The target was the hydrogenase expression/formation protein from Acidithiobacillus.

Target sequence: MNMDVSTLRSLHLRRLVEYHGFSCVTQETIDAFANNGTVVLFFAGDPARYPEANDVAVILPELAATFSGRFRIAVVAAGAEKSLQARYGVTVWPTLVFLQQGIKLGAISRMRDWGEYLREIALLLEHEPASISPAAEVMT

Starting nanobody, numbered sequentially along the chain: QVQLQESGGGLVQAGGSLRLSCVASGRPISDNSNVWFRQAPGKERKFVAAILRNGLLYAESVKGRFTISRDNAKNTVHLQMNSLKPEDTAVYYCHSSDYGDVDGYWGKGTQVTVSS

Computed backbone of the complex, before any changes:
Amino acid sequence: MNMDVSTLRSLHLRRLVEYHGFSCVTQETIDAFANNGTVVLFFAGDPARYPEANDVAVILPELAATFSGRFRIAVVAAGAEKSLQARYGVTVWPTLVFLQQGIKLGAISRMRDWGEYLREIALLLEHEPASISPAAEVMT
Amino acid sequence: QVQLQESGGGLVQAGGSLRLSCVASGRPISDNSNVWFRQAPGKERKFVAAILRNGLLYAESVKGRFTISRDNAKNTVHLQMNSLKPEDTAVYYCHSSDYGDVDGYWGKGTQVTVSS
């Protein structure tokens, strides 16, 4: 479902959807997006209040590229943040919430150093090796 | 239109230094997010360093050796590269966003070659 750009509160958030092809999810679309595979929900909050949100938006495509196909990314629409933040326990902005088959693996809040992102994301993704790799046959 | 032009690349021995510049024309780069990337032959383009609105970010491989800075009066972003290593050999690209264009703008790149 295409989202009205008025639900993206900054140019940097708009770039994630329009230039980088990331999804934008609402209360109506979240389950279809999040219940299959490994996904990341980007809770940017209001970038005027939480300016690190734009910083995360600038580097998020590079993080996605580093992990090449290990997860899909969506920006949470401004109108959906209040209900979805409660659902996923988001209390700090910006926050990246990692889900596998709709279940929260964990979250990374605030802007982090590059090495911290790589280490923390790799650890989070290790909790789902059976759903991603042929090694799943060994783990049954 | 906005154009970015990198300069300052070249050949240098390991342990040496180079200072890259990225000059913008057409619009000011003040308050923009500015990112340096590099691409070695046959490799994917990789993040190097960024000036973000709320701080600086460095790839782990360059932290402590490279410094990114911006001179708004000259509409220029710099990358000071010290203690260069052969693995820093790449084409270095400058990117700038916040110009009101969702694509942002890329420079043409400048070659850096570090010999052992």

Every structure and every verdict on binding here came from computation, and none was measured in an experiment.

## Step 1: L52G

We began with L52G in the binder's CDR2, and the modelled interface deteriorated sharply. Leu52 had rested against the target's Asp55, Val58 and Met111. With glycine there, the nanobody could not be placed reliably, probably because a partly hydrophobic patch had lost its cover. The starting design remained our reference, the best design so far.

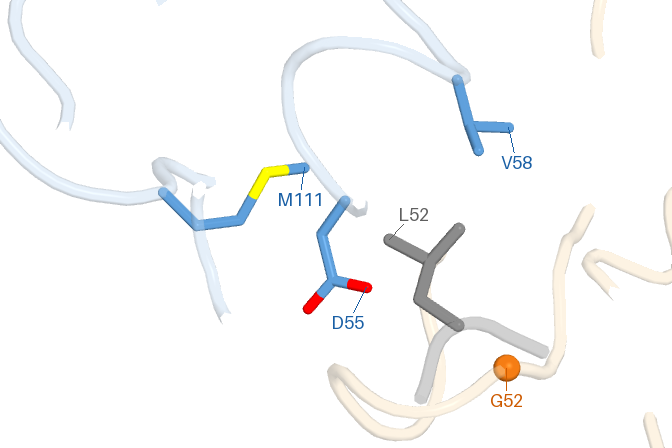
L52G laid onto the earlier pose, with the old residue in gray, the new one in orange, and target Asp55, Val58 and Met111 in blue. Throughout, dashed lines are the polar contacts of just the one model drawn; the discussion ignores those that don't recur across predictions.

## Step 2: S97G+G100D+V102P

In CDR3, S97G+G100D+V102P made the modelled interaction much weaker. Val102 had packed against target Leu11, Arg14 and Arg15, with a hydrogen bond from its backbone to Arg15, while Ser97 and Gly100 had only grazed the target. No trustworthy pose emerged. Proline may have distorted the loop, though this step could not separate the three mutations.

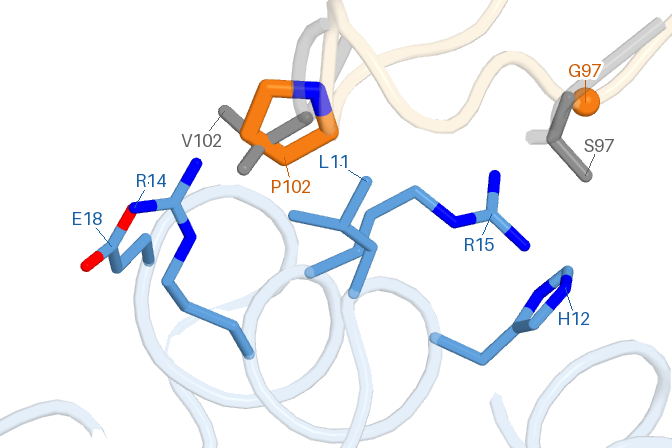
V102P and S97G beside target Leu11, His12, Arg14, Arg15 and Glu18.

## Step 3: L52H+H95W+D103I

With L52H+H95W+D103I, the modelled interface deteriorated badly. Leu52 gave way to a polar ring, and in CDR3, His95, which had brushed target Arg15, became bulkier. Asp103 had lain against target Tyr19 and bonded through its backbone to Arg15. The variant's placement was too uncertain to show which change mattered.

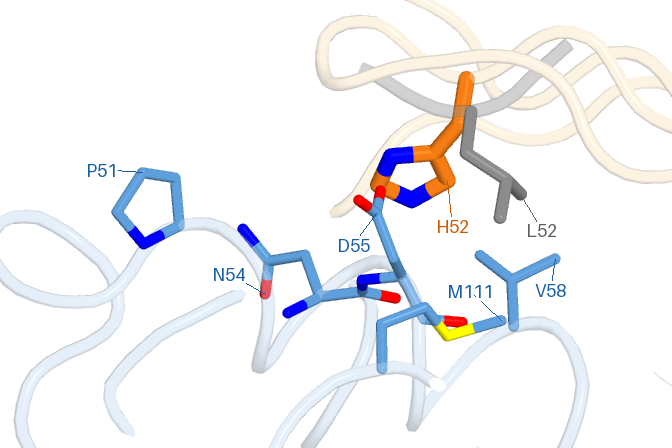
L52H overlaid on the earlier pose, near target Pro51, Asn54, Asp55, Val58 and Met111.

## Step 4: R53H+Y58F+S97Q

Next came R53H+Y58F+S97Q, and the modelled interaction got weaker. In CDR2, His53 preserved the backbone hydrogen bond to target Asp55, and Phe58 skimmed target Trp114 as tyrosine had. Gln97 added packing and a hydrogen bond with target Arg15, but the binder's Leu52 lost its contact with target Met111. That loss may have outweighed the new bond.

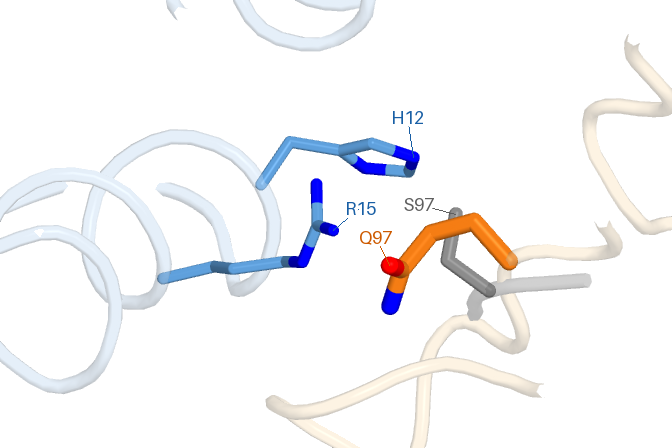
S97Q with target His12 and Arg15.

## Step 5: R53Q

With R53Q alone, the modelled interface improved. Gln53 retained the backbone hydrogen bond to target Asp55 and added a hydrogen bond to the target's Asn54. Two amides can pair as donor and acceptor, and neither arginine nor histidine had made this bond, so it was a plausible source of the gain. This design became the reference.

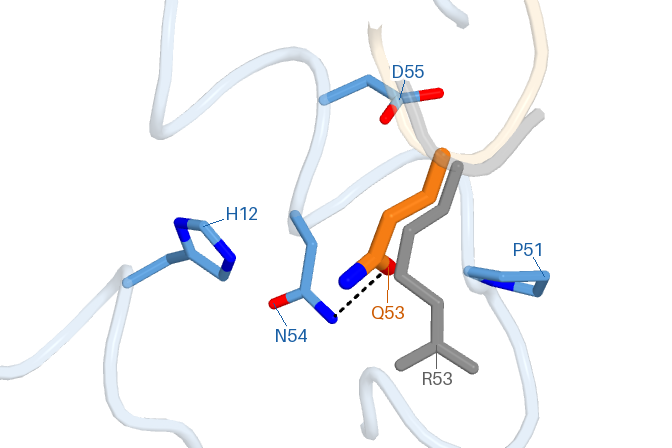
R53Q among target His12, Pro51, Asn54 and Asp55.

## Step 6: A59D+G100A+D103E

Adding A59D+G100A+D103E weakened the modelled interaction. Asp59 in CDR2 formed a hydrogen bond with target Trp114, which alanine had scarcely reached, and Glu103 stayed against target Tyr19. The binder's Tyr99 gained packing on target Leu11, while its Val102 lost packing on target Arg14. Either that rearrangement or the cost of partly burying a charge beside tryptophan could have been responsible.

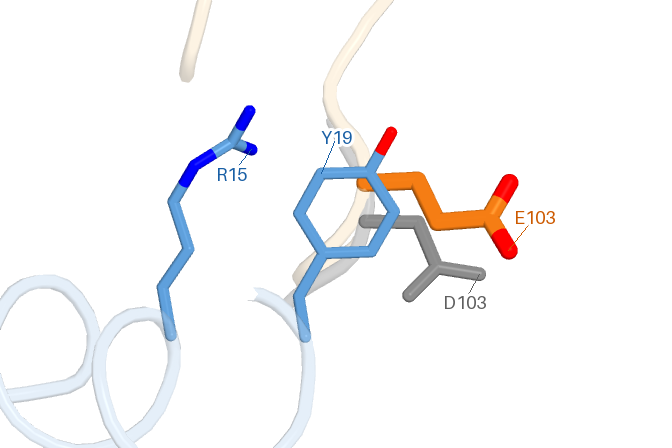
D103E next to target Arg15 and Tyr19.

## Step 7: V102P

When V102P was tried by itself, the modelled interface deteriorated severely. In the reference, Val102 touched Leu11, Arg14, Arg15 and Glu18 along a target helix, and its backbone bonded to Arg15. Proline contacted only target Tyr19, and new packing between binder Tyr99 and target Leu11 did not compensate. Proline restricts the backbone and lacks an amide hydrogen, which probably spoiled the loop's fit along the helix.

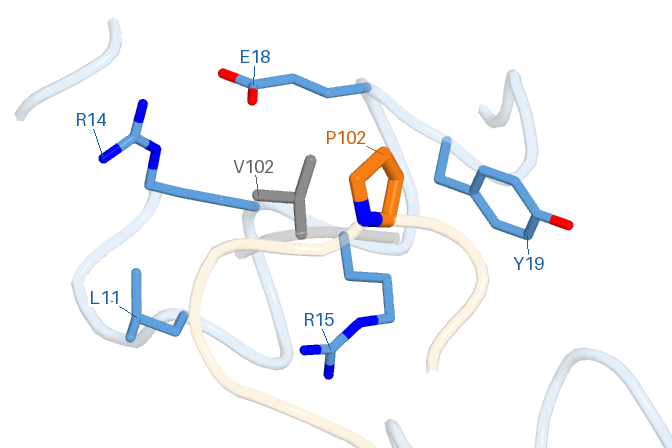
V102P against target Leu11, Arg14, Arg15, Glu18 and Tyr19.

## Step 8: G100L

G100L left the modelled interaction far weaker. Both glycine and leucine made only glancing contact with target Leu11, so the contacts did not explain the drop. One possibility was that CDR3 needed glycine's backbone freedom here.

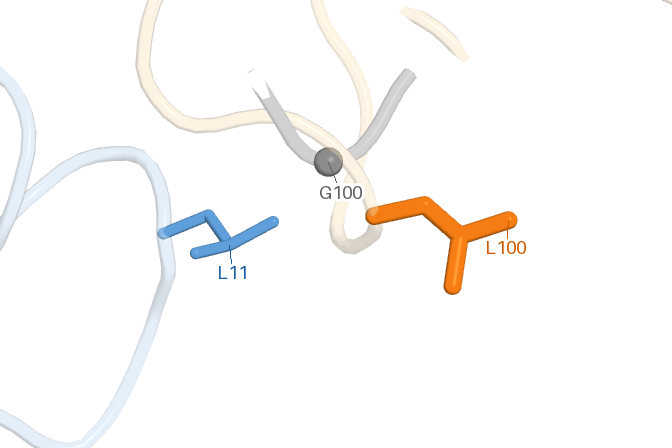
G100L near target Leu11.

## Step 9: D101E

One residue along, D101E made the modelled interface deteriorate. The side chain grew by one methylene group, kept its charge and still hardly reached target Leu11. Again the contacts offered no explanation, and the R53Q design remained the reference.

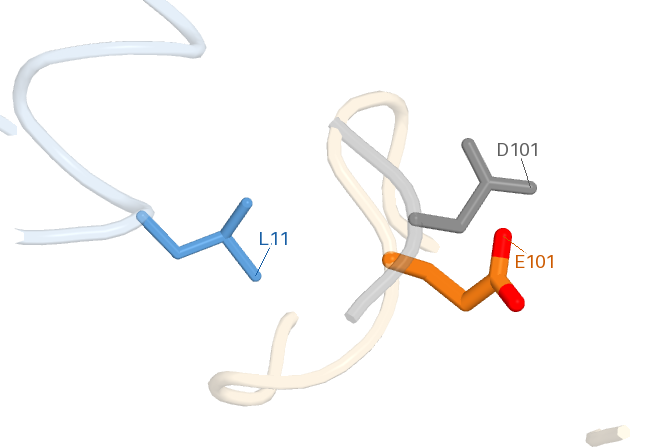
D101E alongside target Leu11.

## Step 10: Y58L+D103N+G104S

The combination Y58L+D103N+G104S gave a weaker modelled interaction. Packing on target Tyr19 passed from binder position 103 to Ser104, and position 58 stayed at the fringe of target Trp114. The binder's Ser97 and Asp101 gained contacts with target Arg15, but Phe47 came away from target Glu62 and Gln53 lost its bond to target Asn54. The losses apparently counted for more.

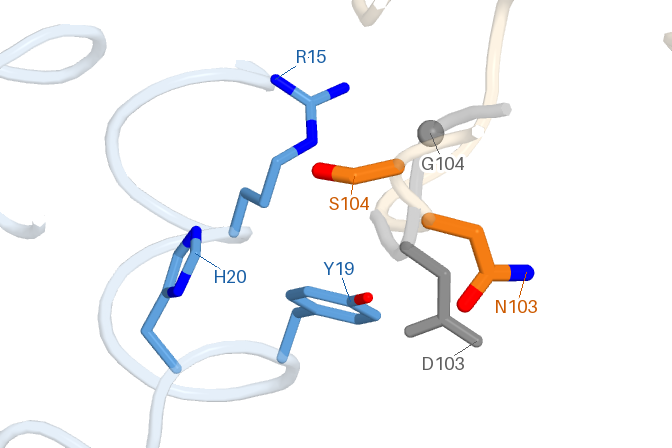
D103N and G104S with target Arg15, Tyr19 and His20.

## Step 11: L52K

After L52K, the modelled interface deteriorated drastically. Leu52 in the reference sat against target Asp55, Val58 and Ile59, whereas the lysine variant had no dependable pose. Although lysine could in principle pair with Asp55, its charge was probably a poor match for the two hydrophobic neighbours.

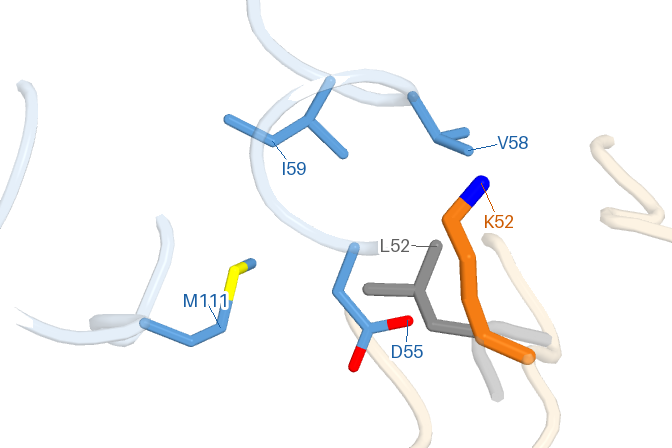
L52K placed on the earlier pose, with target Asp55, Val58, Ile59 and Met111.

## Step 12: N54V+G55S+S97L

With N54V+G55S+S97L, the modelled interaction got stronger. In CDR2, the binder's Asn54 had hydrogen-bonded to target Asp55 and the backbone of Pro51. Valine gave up those side-chain bonds, kept the backbone bond to Asp55 and packed against target Pro51 and Glu52. Where glycine had made no lasting contact, Ser55 bonded to Asp55 through both backbone and side chain and touched target Met111.

In CDR3, Leu97 spread across target His12, Arg15 and Val58, where serine had only brushed His12. Binder Leu52 lost contact with target Ile59, and binder Val102 with target Glu18. New hydrogen bonds and fuller packing probably outweighed these losses, but no single mutation could take the credit. All three joined R53Q in the reference.

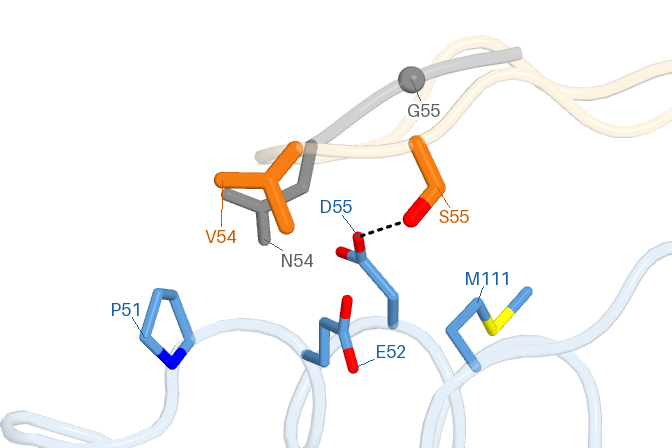
N54V and G55S facing target Pro51, Glu52, Asp55 and Met111.

## Step 13: L52I+L57G+D98N

L52I+L57G+D98N caused a large deterioration in the modelled interface. Leu57 in CDR2 had covered target Ile59, Met111, Asp113 and Trp114, Leu52 had met target Asp55 and Val58, and Asp98 in CDR3 had bonded to target His12. The variant could not be positioned with confidence. Removing one leucine side chain and reshaping the other seemed a likely cause, though neither change was tested alone.

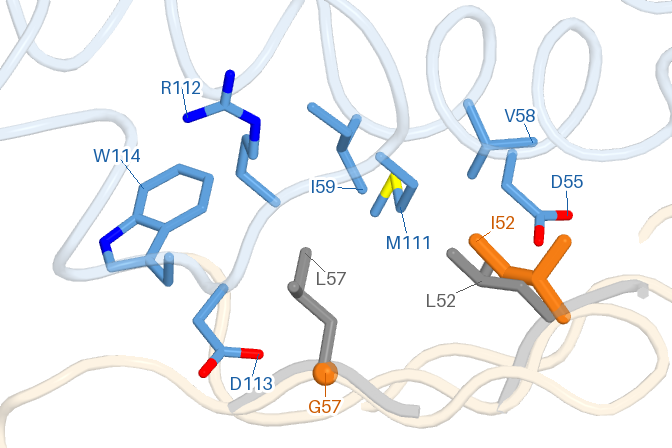
L52I and L57G superimposed on the earlier pose, near target Asp55, Val58, Ile59, Met111, Asp113 and Trp114.

## Step 14: V35Y+D101S+D103H

For V35Y+D101S+D103H, the modelled interaction was much weaker. In CDR1, Tyr35 packed against target Val58, which valine had hardly touched, and bonded to its backbone. Ser101 gained a backbone hydrogen bond to target Arg15, His103 stayed on target Tyr19, and binder Tyr99 reached target His12. Binder Val102, however, lost its packing on Arg15. Removing two negative charges near that arginine may have hurt, but the contacts alone did not account for so large a drop.

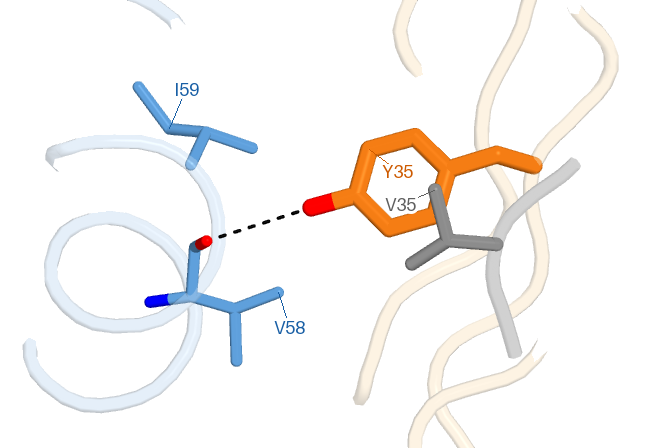
V35Y beside target Val58 and Ile59.

## Step 15: A59L

The single mutation A59L improved the modelled interface. Alanine had only grazed target Trp114, while leucine packed against both Trp114 and Thr140. A larger nonpolar side chain probably suited the indole ring better than the aspartate in step 6 had. Elsewhere, binder Asp103 gained a salt bridge to target Arg15 as binder Val102 lost its backbone bond to that residue. A59L was carried into the reference.

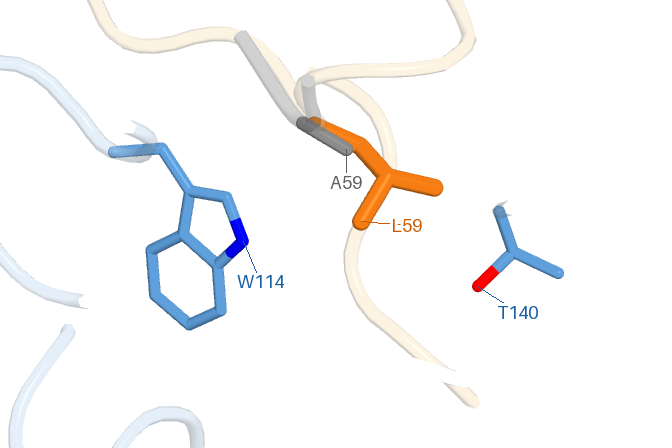
A59L with target Trp114 and Thr140.

## Step 16: L52W

With L52W, the modelled interaction became far weaker. Leucine had fitted against target Asp55 and Val58, and the tryptophan variant found no convincing pose. Its large, rigid ring was probably too bulky, suggesting that size and shape mattered here as well as hydrophobicity.

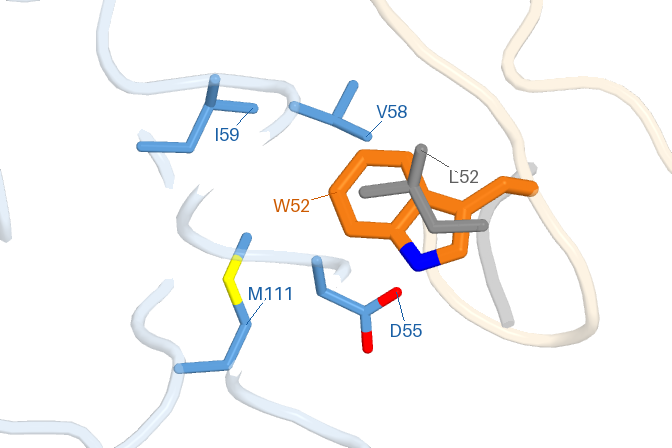
L52W set onto the earlier pose, among target Asp55, Val58, Ile59 and Met111.

## Step 17: D98N

On its own, D98N left the modelled interface essentially unchanged. Asn98 lost aspartate's hydrogen bond and packing with target His12, but the binder's Ser33 bonded to that histidine instead. Binder Leu97 and Val102 gained contact with target Leu11, while Leu97 left target Val58 and Asp103 lost its salt bridge to target Arg15. These shifts appeared to cancel, which also pointed toward the leucine mutations as the trouble in step 13. The reference kept Asp98.

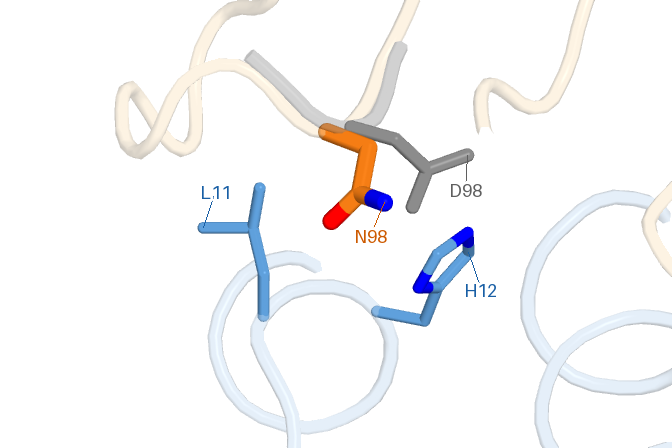
D98N near target Leu11 and His12.

## Step 18: L52P+L57Y+Y58Q

Under L52P+L57Y+Y58Q, the modelled interface deteriorated steeply. Pro52 kept target Asp55 but lost Val58, Tyr57 retained only target Met111 from leucine's broad footprint, and Gln58 made no consistent contact. Binder Gln53 also parted from target Asn54, and binder Val54 from target Glu52. Although the binder's Leu59 reached target Met111 and its Ser61 reached target Trp114, CDR2 seemed to have lost its close fit.

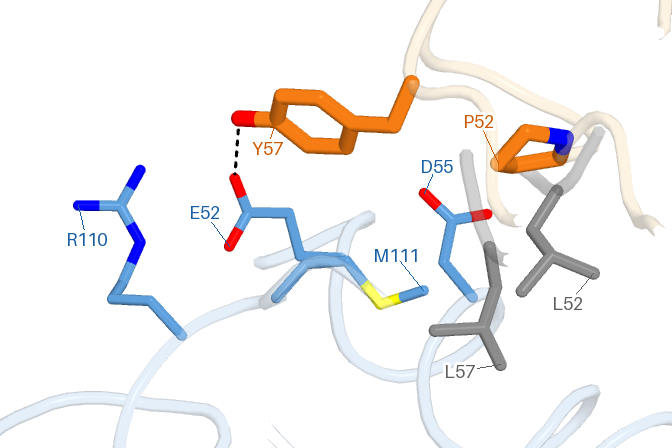
L57Y and L52P, with the old binder laid onto the new pose, near target Glu52, Asp55, Arg110 and Met111.

## What the predictions favored

The best design overall was the reference from step 15, carrying R53Q+N54V+G55S+A59L+S97L. Its modelled interaction was far stronger than that of the starting nanobody, and its interface was predicted with confidence.

Final sequence: QVQLQESGGGLVQAGGSLRLSCVASGRPISDNSNVWFRQAPGKERKFVAAILQVSLLYLESVKGRFTISRDNAKNTVHLQMNSLKPEDTAVYYCHSLDYGDVDGYWGKGTQVTVSS

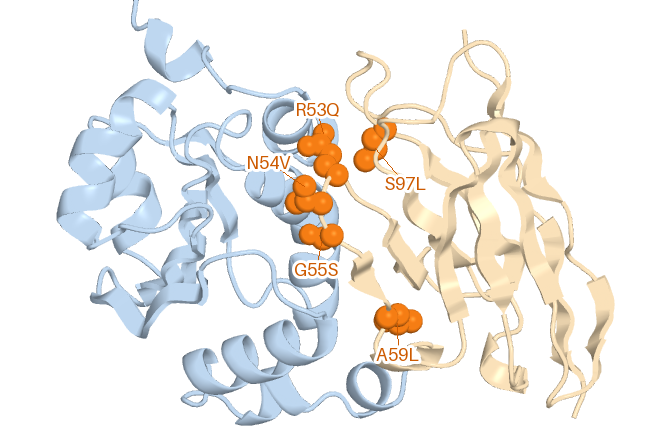
The whole final complex, with the target in pale blue, the binder in pale orange and the side chains that differ from the start as orange spheres.

First, the predictions favored aliphatic packing from CDR2. The binder's Leu52 lay on target Asp55 and Val58, Leu57 spanned target Ile59, Met111, Asp113 and Trp114, and Leu59 covered target Trp114 and Thr140. Between them, neutral polar side chains supplied hydrogen bonds, from Gln53 to target Asn54 and from Ser55 to target Asp55. The backbone of binder positions 53 to 55 also bonded to Asp55, while Val54 packed against target Pro51 and Glu52. Of the retained mutations, only R53Q and A59L were shown to help individually.

Second, they favored a CDR3 that lay along the target helix bearing His12, Arg15 and Tyr19. The binder's nonpolar Leu97 and Val102 packed against Arg15, and its acidic Asp103 paired with that arginine's charge, while position 98 accepted either aspartate or asparagine. Unmutated framework residues completed the interface: aromatic Phe37 and Phe47 on target Glu62, Glu60 and Ser61 bonded to the backbone of target Gly115 and Thr140 respectively, and Lys63 in a salt bridge with target Asp113.

Finally, the predictions disfavored replacing binder Leu52 with glycine, lysine or tryptophan, and putting leucine at 100 or proline at 102. Changes to Leu57 and Asp103 also fared poorly, though only combinations tested them. An extra hydrogen bond was often not enough, and the favored designs added contacts while keeping the CDR2 leucines seated on the target.